# Fitting a nanobody to holo-[acyl-carrier-protein] synthase

How can a binder satisfy exposed backbone groups, cover nonpolar side chains and accommodate charges of both signs on one small surface? That is the problem posed by this site, formed mainly of strands and helix, on holo-[acyl-carrier-protein] synthase from Bacillota. All structures and binding effects here are computed estimates that await experimental testing.

Target sequence: MIIGTGVDMIEIARIAAAAQNPRFRERVYTPRELAESGAAGHRLAGFFAAKEALLKAMGTGLSSFSWREMEIGHDALGAPRFAVNGKIQDFLAAKGVARIHLSISHSREYAIAQVVLEEGG

Starting nanobody: QVQLVESGGGVVQPGRSLRLSCAASGFTDPVHSMGWYRQAPGKQRELVASIIIENGGTNYADSVKGRFTISRDNSKNTMYLQMNSLKPEDTAVYYCATTTPGRGTFRWYWGQGTQVTVSS

This is the structural model for those sequences.
């Protein structure tokens, strides 16, 4: 059963500009995310949209959570997926979430991410 | 098939100790984290302790800090929870859990739970 969904769309240029600030990069992205993205604005925008979509699916906003508790990685076939830690992991476990589904896409100007929270059967 | 099997639960007096074990098997993807959660009757499931496999980082609920210790044995694929100075408030079903990234997903696996009862 689906217990939450979220979607976020963001301008790539906005994130690329914000990411020029090291304090923004280090607050929002993990070292692994930064290493994997290089300086590619569309990838960083996709990760940001993914984190926003997860927060929307949770229904809490950022609250007491940290951006770096949400890490986007890729499987062997290149599909994005979350690895969550800390308070976000505990919140999702307490809500009965069994799976976080993630999809990310982009055009020339925008990145979009969709999150689905599925409870265990 | 993924299997998580808890053991070590029981009935004990306040102030005593218990050690829970979780044997994990059947994973085809790398495990991201392992942890213990507990649920008392009428309450939500809550974190007790967790460990991130990659770096060994641990996290504990405030209510158990200094009393409980999570550890694991990679050679036996087993996780432990050492519970010292037990209180009646620790009475709950304790669940072992793992998190595992997959294709486009991040997933929890749960054991069936083991009962811990702390009473005079």
């Amino acid at each position: 059963m689906i217990i939450g969904t979220g979607v976020d769309m963001i301008e790539i240029a906005r994130i690329a500009a914000a990411a020029q600030n090291p304090r923004f990069r280090e607050r929002v992205y993990t070292p692994r995310e930064l290493a994997e993205s290089g300086a590619a604005g569309h990838r960083l925008a996709g990760f940001f949209a993914a984190k926003e979509a997860l927060l929307k699916a949770m229904g809490t906003g950022l609250s007491s959570f940290s951006w770096r508790e949400m890490e986007i990685g890729h499987d062997a076939l290149g599909a994005p997926r979350f690895a969550v830690n800390g308070k976000i992991q505990d919140f999702l476990a307490a809500k009965g979430v069994a799976r976080i589904h993630l999809s990310i896409s982009h055009s020339r100007e925008y990145a979009i991410a969709q999150v689905v929270l599925e409870e265990g059967g | 098939q993924v299997q998580l099997v808890e053991s070590g639960g029981g009935v004990v007096q306040p102030g005593r100790s218990l050690r829970l074990s979780c044997a994990a098997s059947g994973f085809t993807d790398p495990v991201h984290s392992m942890g213990w959660y507990r649920q008392a009757p009428g309450k939500q499931r809550e974190l007790v302790a967790s460990i991130i496999i990659e770096n060994g980082g641990t996290n504990y609920a405030d209510s158990v800090k200094g009393r409980f210790t999570i550890s694991r044995d990679n050679s036996k694929n087993t996780m432990y929870l050492q519970m010292n100075s037990l209180k009646p408030e620790d009475t709950a079903v304790y669940y072992c859990a793992t998190t595992t990234p997959g294709r486009g997903t991040f997933r929890w696996y749960w054991g069936q739970g083991t009962q811990v009862t702390v009473s005079s």

Residues are numbered sequentially along each chain, without an antibody numbering scheme. The binder's third variable loop, CDR3, pairs its backbone with target Ala98, Ile100 and Leu102, while its framework rests against target Asp90 and Ala93. Each candidate is made from and compared with the working design, the best so far.

## Candidate 1

Does changing binder arginine 107 to tryptophan and tryptophan 108 to tyrosine weaken binding?

Result: Yes, predicted binding is far weaker, and the starting design stays. There, binder Arg107 lies against the like-charged target Arg99, while binder Trp108 covers a largely nonpolar patch including target Val84, Leu92, Val97 and Ile100. The candidate cannot be placed reliably, so its contacts are unknown and neither substitution can be singled out.

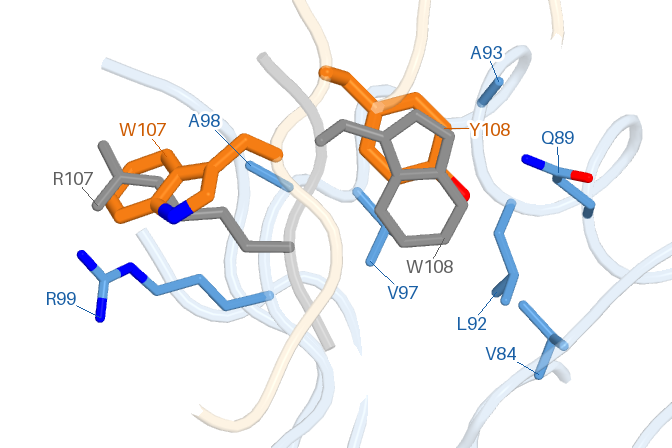
Binder tryptophan 108 to tyrosine and arginine 107 to tryptophan, with old side chains gray, new ones orange, and target residues including Leu92 and Arg99 blue. Here and below, any dashes link polar atoms that lie close in one sampled model; the text counts only contacts that most of the models share.

## Candidate 2

Does changing binder serine 33 to aspartate, arginine 107 to tyrosine and tryptophan 108 to phenylalanine improve binding, or is it a liability?

Result: It is a large predicted liability and is dropped. Besides altering the same CDR3 pair, it replaces a serine that hydrogen-bonds to target Gln89. No dependable structure emerges to explain the loss.

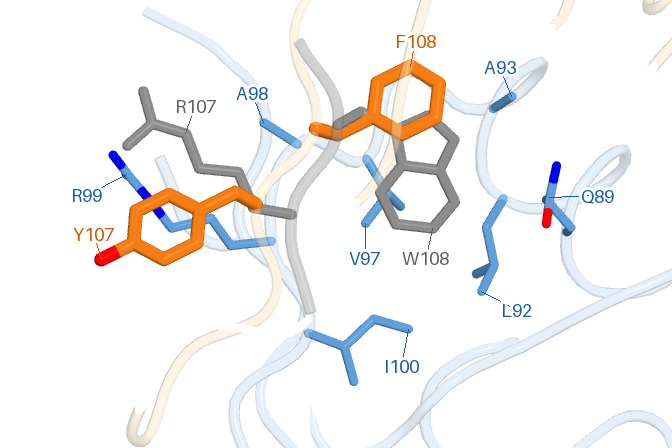
Binder tryptophan 108 to phenylalanine and arginine 107 to tyrosine, overlaid on the working design's pose near target Leu92 and Arg99.

## Candidate 3

True or false: changing binder isoleucine 52 to glutamine and phenylalanine 106 to isoleucine would outperform the working design.

Result: False, it is predicted to underperform badly. Binder Ile52 only grazes target Asn85, whereas binder Phe106 nestles against target Phe82, Ala83, Val84 and Ile100. A branched side chain may fill that space less well than a flat ring, though the new geometry is uncertain.

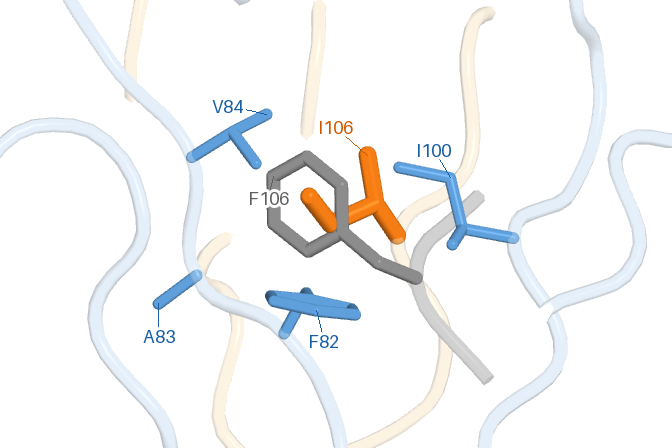
Binder phenylalanine 106 to isoleucine, with target Phe82, Ala83, Val84 and Ile100.

## Candidate 4

Determine whether changing binder threonine 99 to leucine, arginine 103 to tyrosine and glycine 104 to tyrosine retains, exceeds or falls short of the working design's binding.

Result: It falls far short in the prediction. Binder Thr99 and Arg103 merely brush the target, but binder Gly104 pairs its backbone with target Leu102. A bulky ring might obstruct that pairing, although no trustworthy model is available to check.

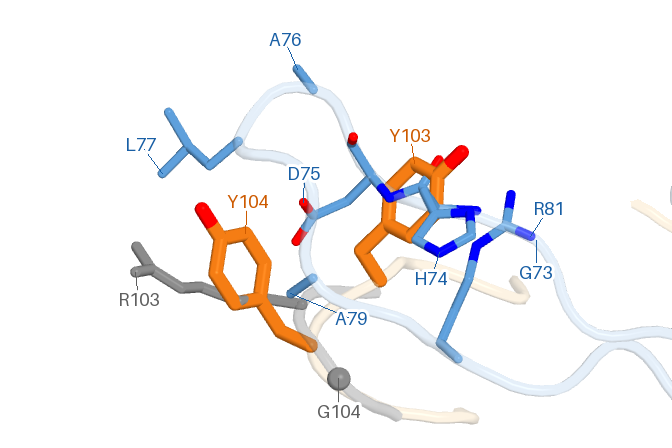
Binder glycine 104 and arginine 103, each to tyrosine, overlaid on the working design's pose near target Asp75, Ala79 and Arg81.

## Candidate 5

Choose one label for binder serine 33 to glycine with arginine 107 to threonine: beneficial, detrimental or neutral.

Result: Beneficial, as computed, and this becomes the working design. Binder Thr107 hydrogen-bonds to target Arg99, which now also meets binder Thr105. Binder Gly33 gives up the bond to target Gln89. Replacing charge repulsion with a hydrogen bond plausibly drives the gain, but neither substitution is tested alone.

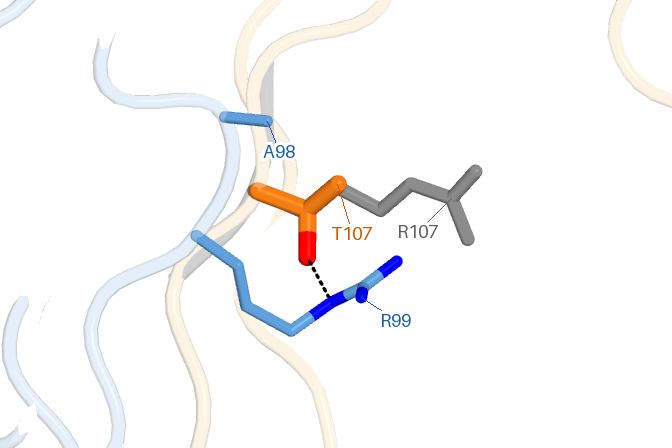
Binder arginine 107 to threonine, with target Ala98 and Arg99.

## Candidate 6

Could changing binder histidine 32 to tyrosine, threonine 107 to glutamate and tryptophan 108 to phenylalanine give a tighter hold?

Result: No, the predicted hold stays similar, so the working design stands. Binder Tyr32 keeps a hydrogen bond to target Asn85 and reaches target Ala83, while binder Glu107 forms a salt bridge with target Arg99. The smaller ring at 108 picks up target Ala93 but loses Val84, Leu92 and Ile100. Gains and losses may cancel.

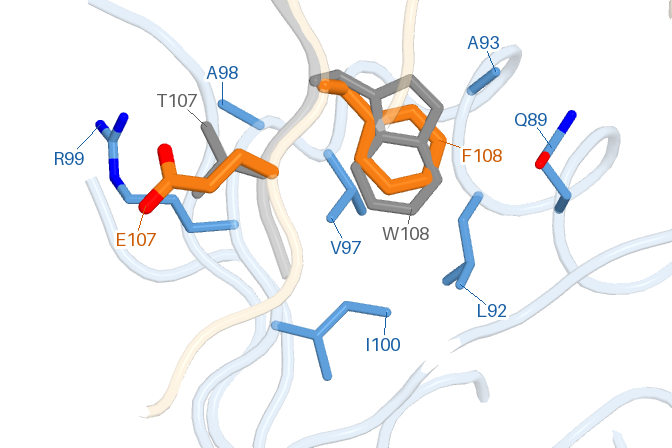
Binder tryptophan 108 to phenylalanine and threonine 107 to glutamate, with target Leu92, Ala93 and Arg99.

## Candidate 7

Does changing binder isoleucine 52 to serine and threonine 105 to tryptophan weaken binding?

Result: Yes, modelled binding drops sharply. Binder Ile52 makes little contact, while binder Thr105 sits against target Arg99 and His101. Tryptophan may be too large there, but the candidate's placement is too uncertain to show a clash.

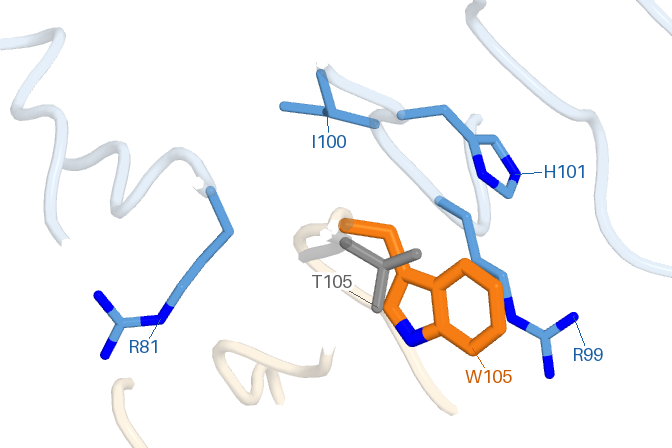
Binder threonine 105 to tryptophan, with target Arg81, Arg99 and His101.

## Candidate 8

Does changing binder asparagine 59 to leucine, threonine 99 to alanine and glycine 104 to asparagine improve binding, or is it a liability?

Result: It is a severe predicted liability, with no reliable bound arrangement. Binder Asn59 and Thr99 only skim target Asp90 and Gln89, respectively. Suspicion again falls on losing the glycine, whose small size and flexibility may permit the pairing with target Leu102.

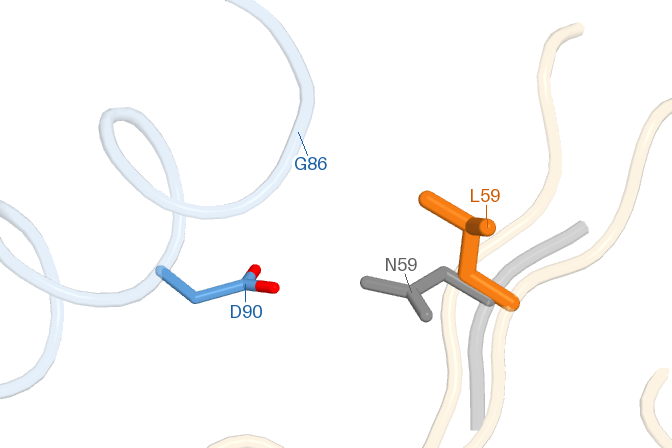
Binder asparagine 59 to leucine, overlaid on the working design's pose near target Gly86 and Asp90.

## Candidate 9

True or false: changing binder serine 50 to tryptophan, isoleucine 52 to threonine and phenylalanine 106 to valine would outperform the working design.

Result: False, it is expected to bind far more weakly. Valine removes the ring lying against target Phe82 and Ile100, and tryptophan adds bulk where serine just reaches target Gln89. Either could hurt, and the new contacts remain unresolved.

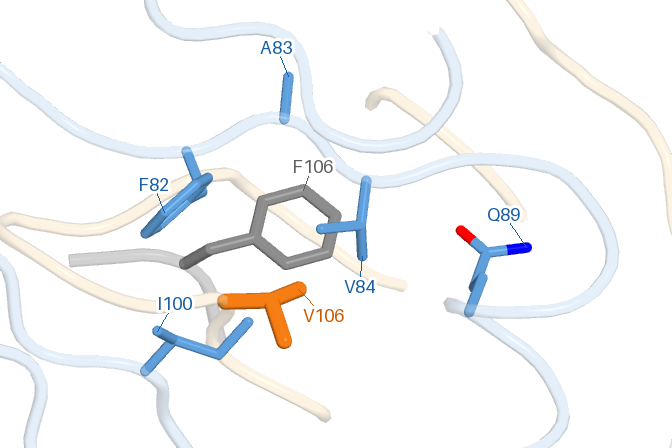
Binder phenylalanine 106 to valine, overlaid on the working design's pose near target Phe82, Val84 and Ile100.

## Candidate 10

Determine whether changing binder glutamate 54 to glycine and arginine 103 to lysine retains, exceeds or falls short of the working design's binding.

Result: Its predicted binding falls short. In the working design, salt bridges join binder Glu54 to target Arg32 and binder Arg103 to target Asp75. Glycine makes no lasting contact, and lysine, though still positive, only grazes target Asp75 and Leu77. The lost bridges probably outweigh new packing between binder Ile52 and target Asn85.

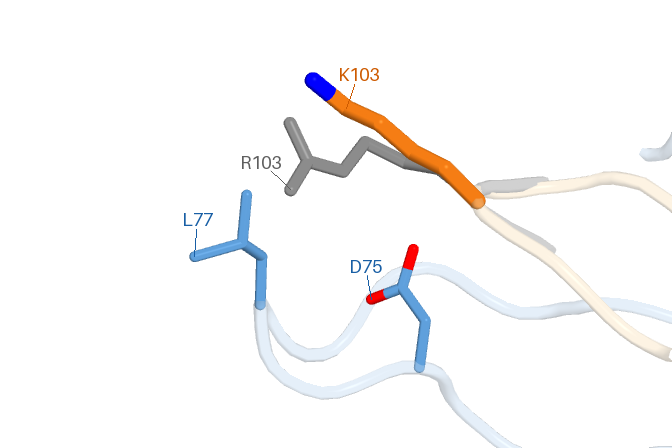
Binder arginine 103 to lysine, with target Asp75 and Leu77.

## Candidate 11

Choose one label for binder glutamate 54 to glutamine, asparagine 59 to arginine and threonine 99 to serine: beneficial, detrimental or neutral.

Result: Neutral in the prediction, so none is kept. The bridge to target Arg32 disappears, but binder Arg59 forms another with target Asp90 and lies along target Gly86 and Lys87. Binder Ser99 and Ser50 gain hydrogen bonds to target Gln89 and Asp90, respectively. These polar gains may offset the loss.

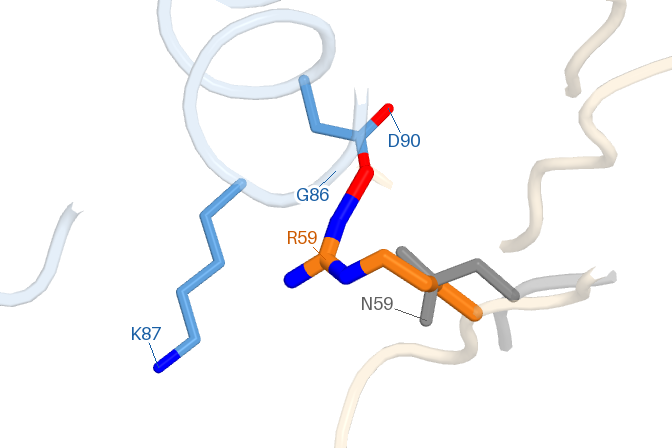
Binder asparagine 59 to arginine, with target Gly86, Lys87 and Asp90.

## Candidate 12

Could changing binder glycine 104 to glutamate and tryptophan 108 to leucine give a tighter hold?

Result: No, the computed hold is much looser. The original residues secure opposite ends of the backbone pairing, at target Leu102 and Ala98. Adding a side chain at one end while shrinking the other may unseat the loop, though no credible structure confirms this.

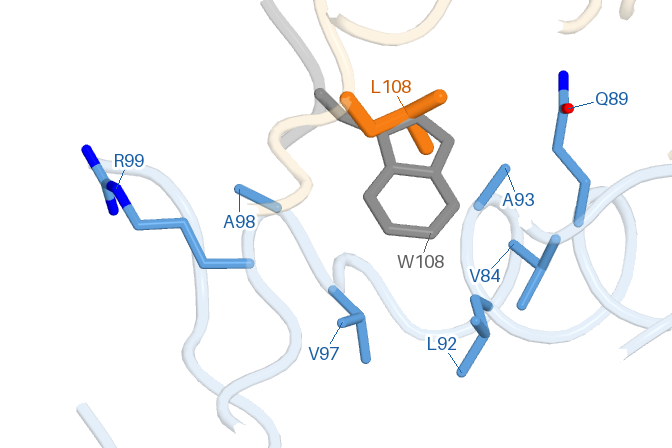
Binder tryptophan 108 to leucine, with target Val84, Leu92 and Val97.

## Candidate 13

Does changing binder histidine 32 to tyrosine and proline 101 to leucine weaken binding?

Result: No, it strengthens predicted binding, and both substitutions join the working design. Tyrosine preserves the hydrogen bond to target Asn85, leucine preserves packing against target Arg81, and both now reach target Ala83. Binder Gly104 also gains a backbone bond to target Pro80. Covering the alanine's methyl group and lifting proline's backbone constraint may each help.

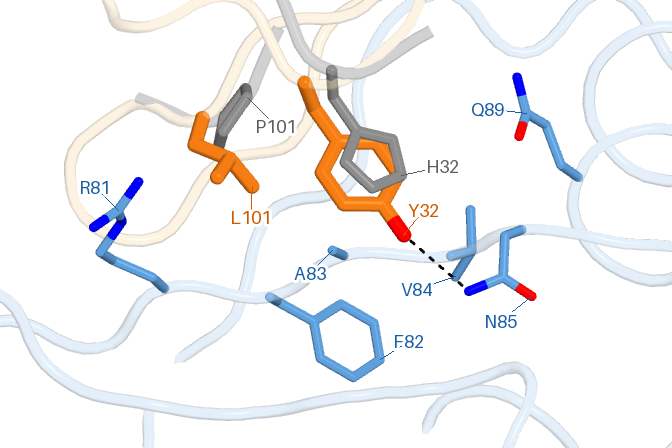
Binder histidine 32 to tyrosine and proline 101 to leucine, with target Arg81, Ala83 and Asn85.

## Candidate 14

Does changing binder leucine 101 to proline and tryptophan 108 to phenylalanine improve binding, or is it a liability?

Result: It is a predicted liability and is dropped. Proline loses target Ala83, phenylalanine loses target Val84, Val97 and Ile100, and the backbone bond to target Pro80 disappears. A new hydrogen bond from binder Tyr37 to target Asp90 apparently cannot make up the difference.

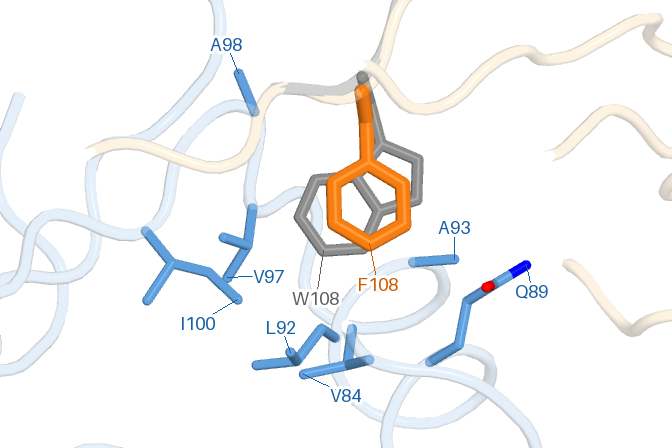
Binder tryptophan 108 to phenylalanine, with target Val84, Val97 and Ile100.

## Candidate 15

True or false: changing binder leucine 101 to tyrosine and phenylalanine 106 to isoleucine would outperform the working design.

Result: False, it is predicted to trail by a wide margin, and its position on the target is unclear. The leucine it replaces covers target Arg81 and Ala83, and the phenylalanine meets target Phe82 and Ile100. As in candidates 3 and 9, losing the ring at 106 accompanies a large decline, which suggests that it matters without isolating it.

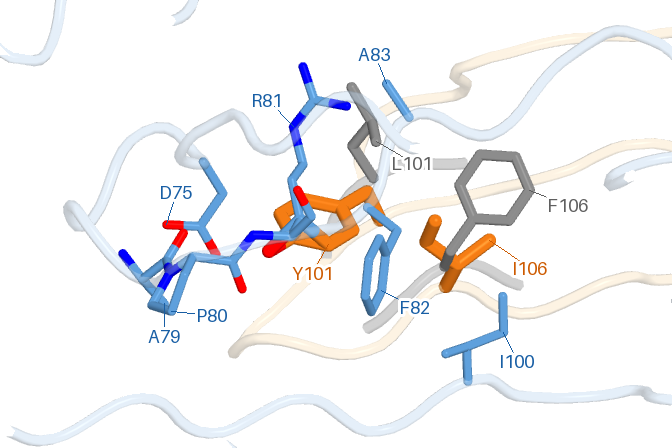
Binder phenylalanine 106 to isoleucine and leucine 101 to tyrosine, with target Arg81, Phe82 and Ala83.

## Candidate 16

Determine whether changing binder proline 30 to tyrosine and tryptophan 108 to methionine retains, exceeds or falls short of the working design's binding.

Result: It retains about the same predicted binding, and the working design stays. Neither residue at binder position 30 engages the target consistently. Methionine keeps the backbone bond to target Ala98, but its packing narrows to target Leu92 and Val97. Binder Tyr37 gains a bond to target Asp90, while the bond to target Pro80 goes. These contacts do not fully explain the tie.

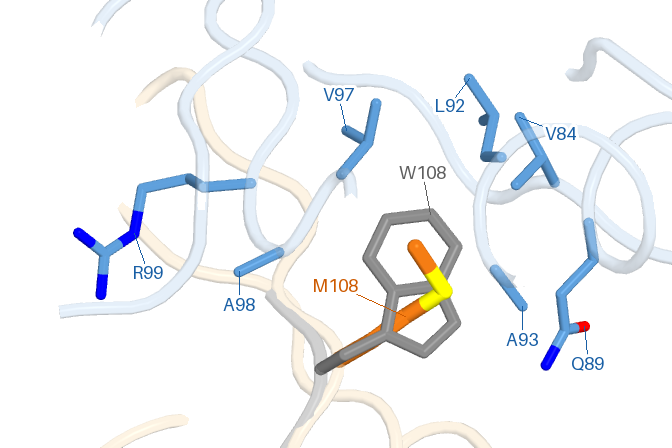
Binder tryptophan 108 to methionine, with target Leu92, Val97 and Ala98.

## Candidate 17

Choose one label for binder glycine 33 to serine, arginine 103 to threonine and phenylalanine 106 to tyrosine: beneficial, detrimental or neutral.

Result: Beneficial, as modelled, and all three are kept. Tyrosine retains the ring's packing and adds hydrogen bonds to target Gln89 and the backbone of target Val84. Threonine trades arginine's contact with target Ala79 for a hydrogen bond to target Asp75, while serine only brushes target Gln89. The added bonds plausibly outweigh the loss of the backbone bond to target Pro80, though the credit cannot be divided.

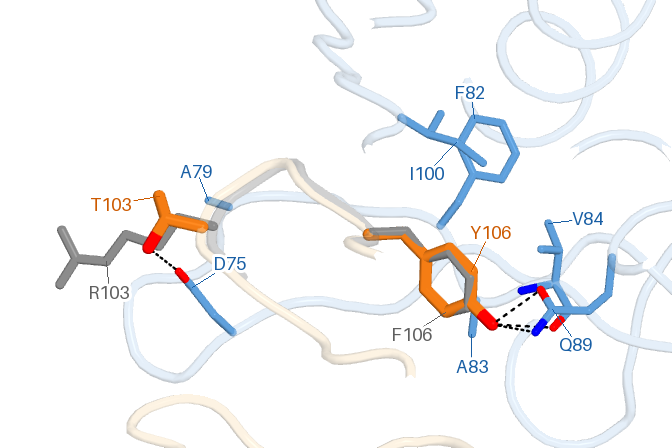
Binder phenylalanine 106 to tyrosine and arginine 103 to threonine, with target Asp75, Val84 and Gln89.

## What this target asks of a binder

Candidate 17 is the best overall, with a confidently modelled interface and far better predicted binding than the start. It differs at binder Tyr32, Leu101, Thr103, Tyr106 and Thr107, with position 33 back to serine.

Final sequence: QVQLVESGGGVVQPGRSLRLSCAASGFTDPVYSMGWYRQAPGKQRELVASIIIENGGTNYADSVKGRFTISRDNSKNTMYLQMNSLKPEDTAVYYCATTTLGTGTYTWYWGQGTQVTVSS

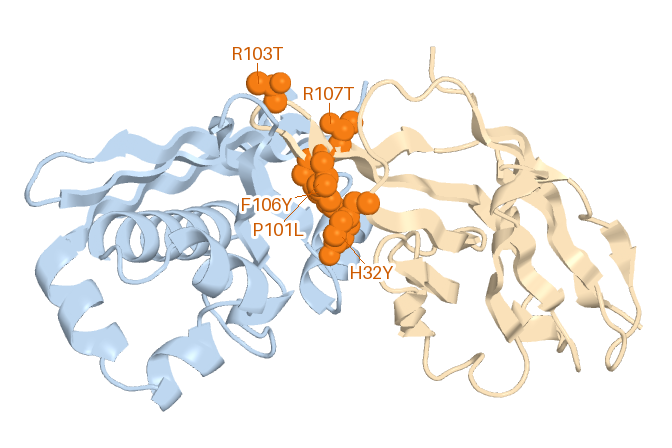
The whole final complex, with the target pale blue, the binder pale orange and side chains that differ from the start as orange spheres.

The predictions favor a CDR3 whose backbone at 104, 106 and 108 pairs with the target strand. Within it, they favor glycine at 104, a compact residue at 105 and an aromatic ring at 106, where tyrosine also finds polar partners. Binder Thr107 suits target Arg99, and binder Trp108 covers the nonpolar patch most broadly, although methionine and phenylalanine each appear in a tie.

Around this core, they favor binder Tyr32 and Leu101 over target Ala83, a polar partner at binder 103 for target Asp75, and an acid at binder 54 facing target Arg32. Binder framework residues Tyr37, Leu47 and Trp110 add packing against the helix.

Because the substitutions come in groups, these preferences are inferences. On that footing, the predictions advise against replacing binder Gly104, adding bulk at 105, putting a branched aliphatic residue at 106, facing target Arg99 with positive charge, or giving up salt bridges without compensation.